Scientist: The target is a DUF995 domain-containing protein from the Rhizobium/Agrobacterium group, possibly just one domain of it: MKAITVSGLIMLAFASGAYAATMTAEQLKSELVGHPIHWKSKTQSGVTTYKPDGTIEATVDGDKATYKGTWSIKDNKMCEKFGKEKCATINSLGGKKYSKGGGTFTVE

The starting design is a 75-residue minibinder: SKEEEELYRKVRRIVKFAFNLQEPDEQVEDEDVLSFILMNLGIDPEDEEKKEKIRKIMAPFVAEFRKEQAELLAQ

How does it sit on the target?

Colleague: It has no reliably predicted placement. All the structures and binding changes here are computed from models of the interface, not measured.

Scientist: Take asparagine 40 to glutamine, in the binder's second helix. Does that mutant gain or lose affinity?

Colleague: Asn40 has no contacts I can trust, and the prediction is neither gain nor loss. Gln40 hydrogen-bonds to the backbone of target Lys68, but with no clear benefit, so asparagine stays.

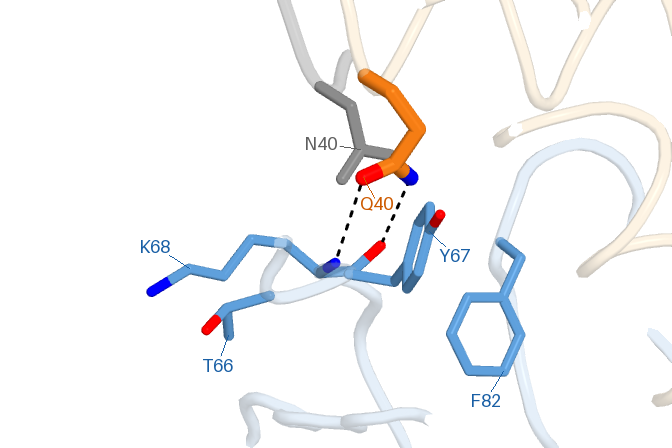
Asparagine 40 to glutamine, with the old side chain gray, the new one orange, and target Thr66, Tyr67, Lys68 and Phe82 blue. These views use one predicted model apiece and draw its polar contacts as dashes; the text goes by what most predictions agree on, which may be fewer bonds.

Scientist: How does arginine 13 to glutamate, in the first helix, affect recognition of the target?

Colleague: Arg13's partners are uncertain, and predicted recognition is essentially the same. The charge reversal leaves the placement unresolved and isn't kept.

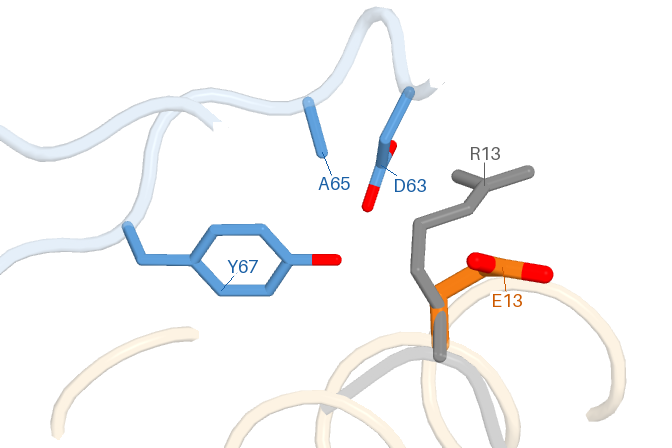
Arginine 13 to glutamate, with target Asp63, Ala65 and Tyr67.

Scientist: Is it bad news to combine phenylalanine 17 to valine and asparagine 20 to tyrosine, in the first helix, with phenylalanine 36 to lysine, in the second?

Colleague: None of the old residues has a settled partner, but yes, predicted binding suffers. The mutant can't be placed reliably either. Losing two phenylalanines may remove useful hydrophobic surface, though I can't blame any single mutation.

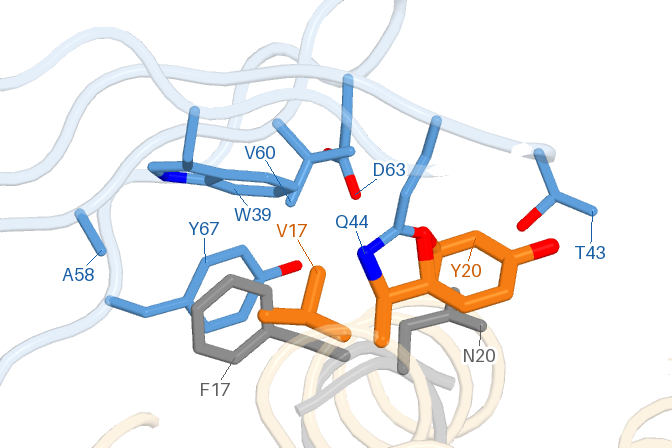
Phenylalanine 17 to valine and asparagine 20 to tyrosine, with target residues including Trp39, Gln44, Val60 and Tyr67.

Scientist: Is arginine 13 to valine expected to enhance or reduce affinity?

Colleague: Against the same unplaced arginine, it's expected to reduce it. There are no dependable contacts to explain why. Valine suits helices less well than arginine or glutamate, which could account for both results here.

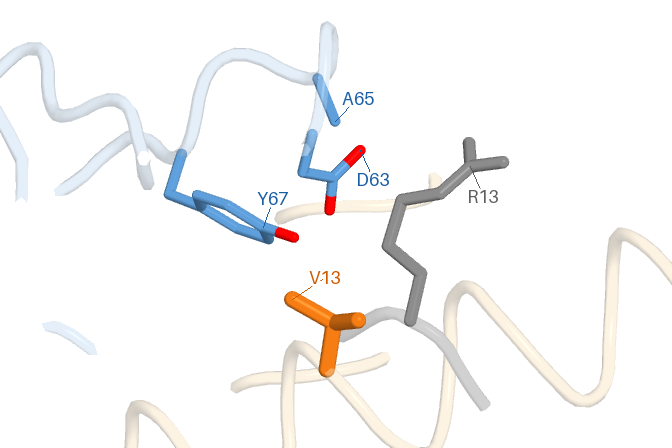
Arginine 13 to valine, with target Asp63, Ala65 and Tyr67.

Scientist: Still on the starting design, try isoleucine 14 to leucine, in the first helix. Better, worse or a tie?

Colleague: Ile14 has no assignable contact, and the mutant is predicted to be far better. The binder now takes a defined position, with Leu14 against target Tyr67. Leucine branches farther from the backbone, which probably suits both the helix and the fit against that ring. This becomes the best design so far.

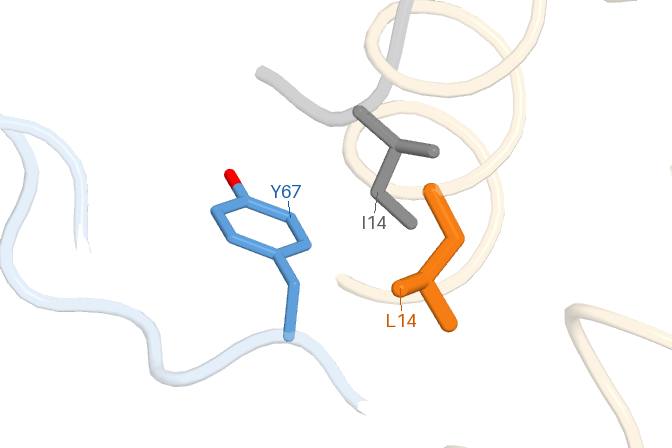
Isoleucine 14 to leucine, with target Tyr67.

Scientist: In that helix, Leu21 now touches target Phe82, and its backbone hydrogen-bonds to target Lys86. Does leucine 21 to tyrosine gain or lose affinity?

Colleague: It gains predicted affinity. Tyr21 keeps both interactions, rests against target Glu80 and Lys86, and hydrogen-bonds to Glu80. A ring with a polar tip seems well suited to this mix of aromatic and charged neighbors. Tyr21 is carried forward with Leu14.

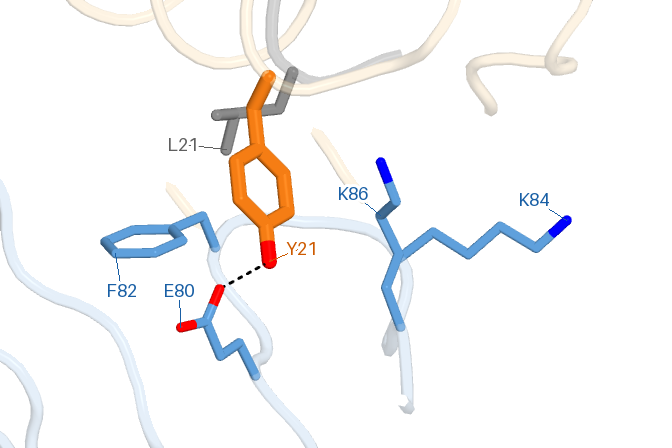
Leucine 21 to tyrosine, with target Glu80, Phe82, Lys84 and Lys86.

Scientist: Binder Phe17 lies against target Tyr67 and Phe82. What does phenylalanine 17 to tryptophan do to recognition?

Colleague: Modelled recognition suffers. Trp17 keeps both partners and reaches target Val60, while binder Met39 picks up target Thr70. Those added contacts don't explain the loss, though the larger ring may fit less comfortably.

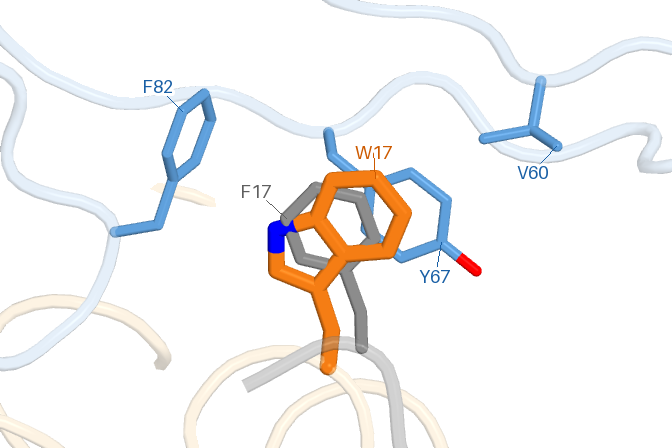
Phenylalanine 17 to tryptophan, with target Val60, Tyr67 and Phe82.

Scientist: Binder Phe36 also leans on target Phe82. Is phenylalanine 36 to asparagine bad news?

Colleague: Yes, predicted binding falls sharply. Asn36 still touches Phe82 and hydrogen-bonds to the backbone of target Lys68, but the binder shifts. Its Gln22 engages target Lys84, while its Asp32 leaves that lysine for a salt bridge with target Lys81. These polar contacts apparently can't replace the aromatic packing.

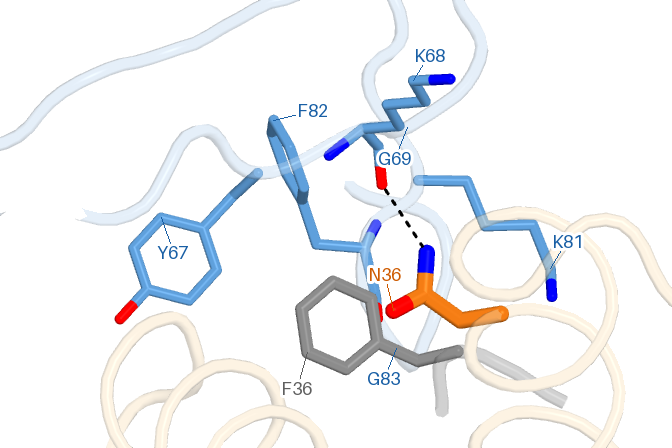
Phenylalanine 36 to asparagine, with target residues including Lys68, Lys81 and Phe82.

Scientist: Gln27, in a binder loop, has no lasting contact with the target. Should glutamine 27 to alanine enhance or reduce affinity?

Colleague: It's expected to do neither. Ala27 has no regular partner either, so this side chain probably contributes little. Glutamine stays.

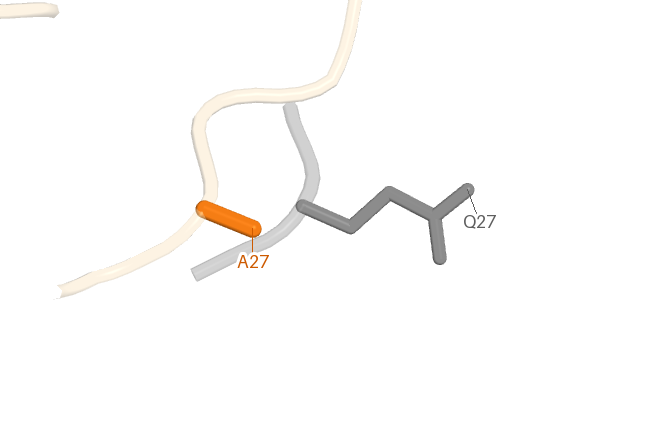
Glutamine 27 to alanine, with no target residue near enough to draw.

Scientist: Binder Asn40 sits against target Lys68 and hydrogen-bonds to its backbone. Is asparagine 40 to glutamate better, worse or a tie?

Colleague: Worse, by prediction. Glu40 keeps a backbone hydrogen bond but loses the packing, and forms no salt bridge with the lysine. The binder moves: its Tyr21 trades packing against target Lys86 for contacts with target Trp39 and Thr48, and its Met39 leaves target Gly69. Glutamine was tolerated, albeit in the starting design, so charge may matter more than length.

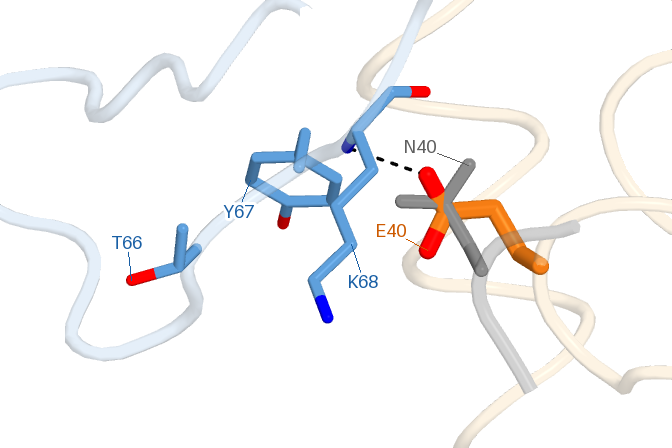
Asparagine 40 to glutamate, with target Thr66, Tyr67 and Lys68.

Scientist: Now combine alanine 18 to methionine, glutamine 22 to alanine and methionine 39 to leucine. Is affinity gained or lost?

Colleague: Beforehand, Ala18 in the first helix has no consistent contact, loop residue Gln22 grazes target Lys84 and Lys86, and Met39 in the second helix covers target Lys68 and Gly69. The mutant gains predicted affinity and becomes the best design so far. Met18 reaches target Phe82, Ala22 just brushes Lys86, and Leu39 keeps methionine's partners. Binder Phe36 also meets target Tyr67. Fuller packing around the two target rings may help, but the credit belongs to the mutations as a set.

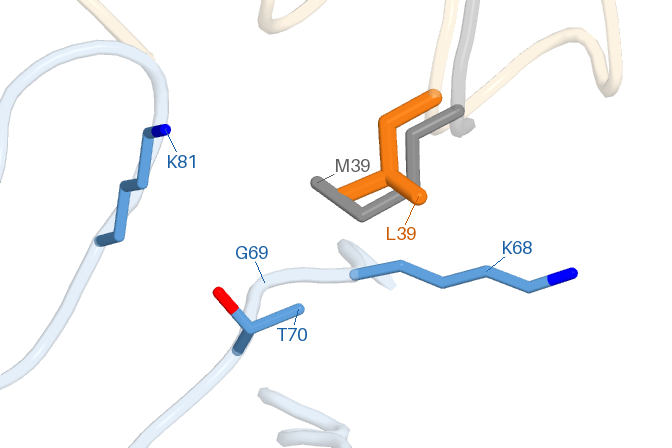
Methionine 39 to leucine, with target Lys68, Gly69, Thr70 and Lys81.

Scientist: With Leu39 lying over target Lys68 and Gly69, how does leucine 39 to serine affect recognition?

Colleague: It looks essentially the same in the model. Ser39 gives up those contacts, while binder Asn20 and Glu26 gain packing against target Gln44 and Lys86, respectively. Either these compensate or leucine's contacts are worth little. Leu39 stays.

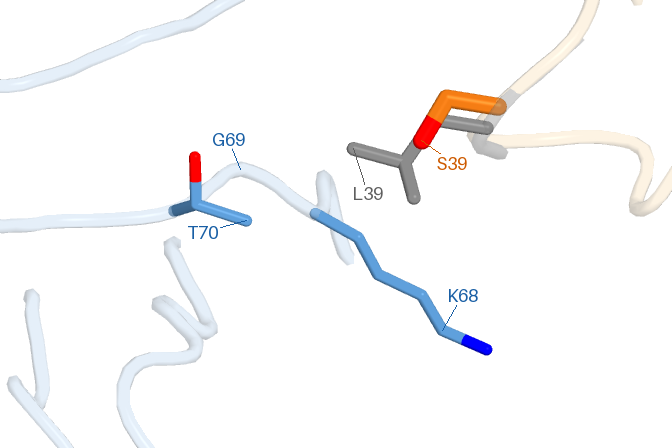
Leucine 39 to serine, with target Lys68, Gly69 and Thr70.

Scientist: Is it bad news to combine phenylalanine 17 to glutamine, tyrosine 21 to phenylalanine and asparagine 40 to glutamate?

Colleague: Phe17 touches target Tyr67 and Phe82, Tyr21 meets target Glu80, Phe82 and Lys86, and Asn40 holds target Lys68. Yes, predicted binding suffers greatly, and the binder no longer has a reliable placement. Removing a ring and a hydroxyl while adding an unfavorable glutamate probably weakens several anchors at once, though their shares can't be separated.

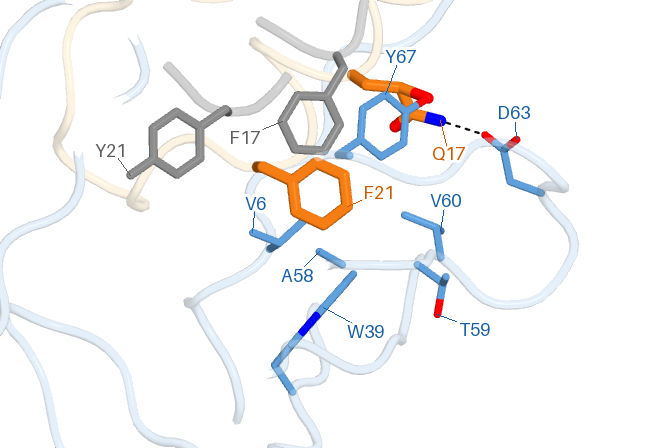
Tyrosine 21 to phenylalanine and phenylalanine 17 to glutamine, with target residues including Trp39, Val60 and Tyr67.

Scientist: Given Tyr21's hydrogen bond to target Glu80, is tyrosine 21 to arginine expected to enhance or reduce affinity?

Colleague: Neither is expected. Arg21 forms a salt bridge with Glu80, touches target Phe82, and hydrogen-bonds through its backbone to target Lys86. Like tyrosine, it offers packing surface plus the polar tip that leucine lacks, which may explain the tie. Tyrosine is retained.

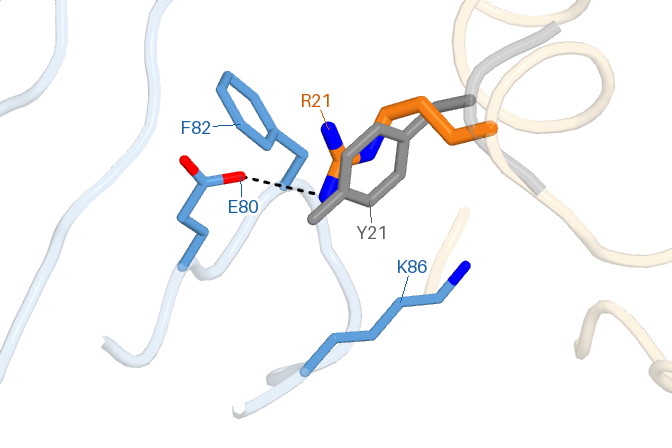
Tyrosine 21 to arginine, with target Glu80, Phe82 and Lys86.

Scientist: Back at the contact with target Lys68 and Gly69, how would you tag leucine 39 to glutamate: better, worse or tie?

Colleague: A predicted tie, so leucine stays. Glu39 only skims target Gly83, binder Asp32 loses that glycine, and binder Asn20 gains target Gln44. As with serine, this suggests position 39 needn't be hydrophobic.

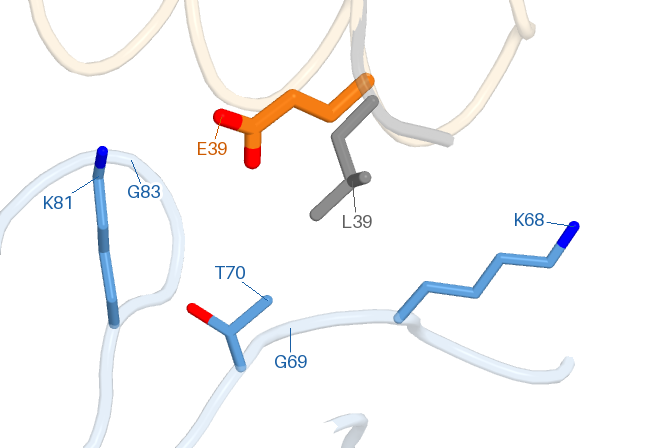
Leucine 39 to glutamate, with target residues including Lys68, Gly69 and Gly83.

Scientist: Asp32, in the binder's second helix, rests on the target loop at Gly83 and Lys84. Does aspartate 32 to alanine gain or lose affinity?

Colleague: The model shows neither gain nor loss. Ala32 touches only Gly83, so the negative charge and the lysine contact both look dispensable. The mutation isn't carried forward.

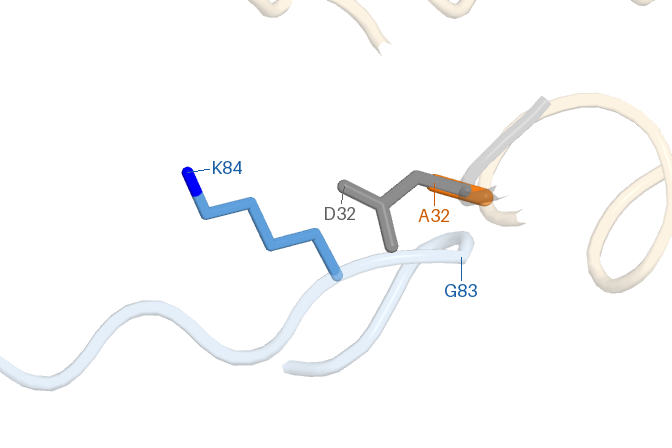
Aspartate 32 to alanine, with target Gly83 and Lys84.

Scientist: What happens to recognition with methionine 18 to alanine, leucine 39 to methionine and aspartate 44 to serine together?

Colleague: Met18 touches target Phe82, Leu39 covers target Lys68 and Gly69, and Asp44, in a binder loop, has no stable partner. Predicted recognition is about the same, so the best design so far stands. Met39 keeps leucine's contacts, Ala18 and Ser44 make none that persist, and binder Phe36 loses target Tyr67. Undoing two of the three earlier mutations thus casts doubt on the extra ring packing as the source of their gain. Binder Ala22 may matter, but no mutant isolates it.

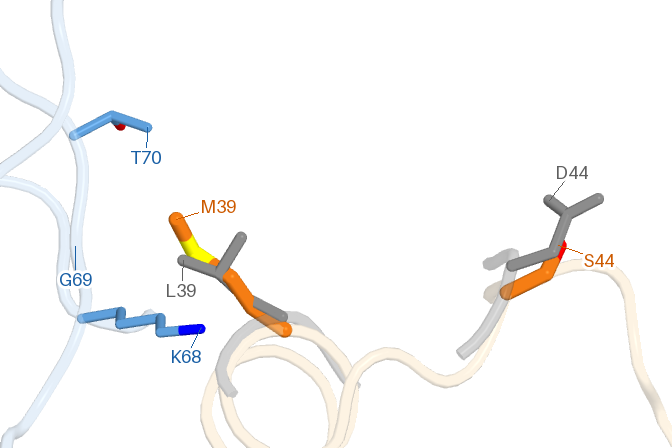
Leucine 39 to methionine and aspartate 44 to serine, with target Lys68, Gly69 and Thr70.

Scientist: Glu26, in a binder loop, forms a salt bridge with target Lys86. Should glutamate 26 to aspartate enhance or reduce affinity?

Colleague: It's expected to reduce it. Asp26 keeps the salt bridge, so the contacts alone give no explanation. Perhaps a side chain one carbon shorter reaches the lysine with poorer geometry.

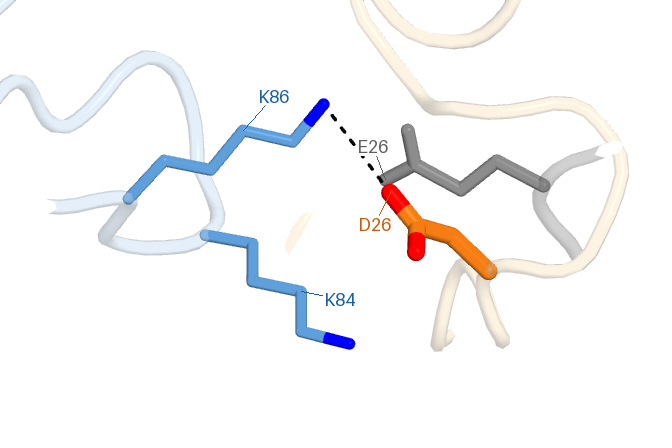
Glutamate 26 to aspartate, with target Lys84 and Lys86.

Scientist: Take glutamate 26 to glutamine, leucine 39 to tryptophan and asparagine 40 to serine. The old residues supply that salt bridge and the contacts along target Lys68 and Gly69. Better, worse or a tie?

Colleague: Predicted to be worse. Gln26 hardly reaches target Lys86, Trp39 keeps leucine's partners, and Ser40 loses hold of the target. The binder shifts, gaining contacts with target Trp39, Gln44 and Ala58, while its Tyr21 and Asp32 lose their packing against target Lys86 and Gly83. Losing the salt bridge and the backbone hydrogen bond is a plausible cause, but tryptophan's bulk could contribute.

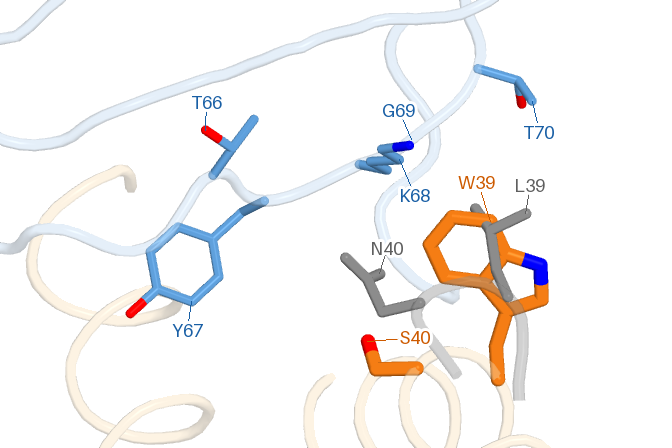
Leucine 39 to tryptophan and asparagine 40 to serine, with target Thr66 through Thr70.

Scientist: Which design comes out best overall?

Colleague: The one carrying Leu14, Met18, Tyr21, Ala22 and Leu39. It's predicted to bind far better than the start, with a confidently modelled interface. Its sequence is: SKEEEELYRKVRRLVKFMFNYAEPDEQVEDEDVLSFILLNLGIDPEDEEKKEKIRKIMAPFVAEFRKEQAELLAQ

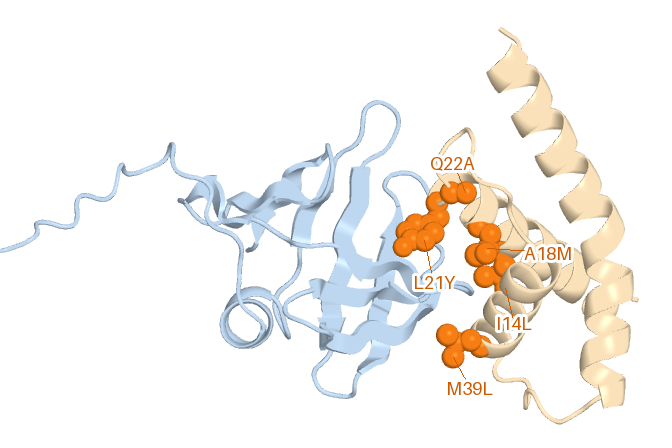
The whole final complex, with the target pale blue, the binder pale orange, and side chains that differ from the start as orange spheres.

Scientist: So what does this target want from a binder?

Colleague: The predictions favor well-fitted hydrophobic packing around target Tyr67 and Phe82, from leucine at binder position 14 and phenylalanines at 17 and 36. Binder Arg13 and Met18 also touch those rings, with less evidence that they're needed.

Around that core, they favor three polar anchors on the binder: tyrosine or arginine at 21 for target Glu80, glutamate at 26 for target Lys86, and a neutral amide at 40 for the backbone of target Lys68. Binder positions 27 and 32 tolerate alanine, and 39 accepts quite different side chains.

They argue against valine at 13, isoleucine at 14, tryptophan at 17, a shorter acid at 26, a small polar residue like asparagine at 36, and glutamate at 40. Several of these keep or even add contacts, so a side chain's fit appears to matter more than how much it touches.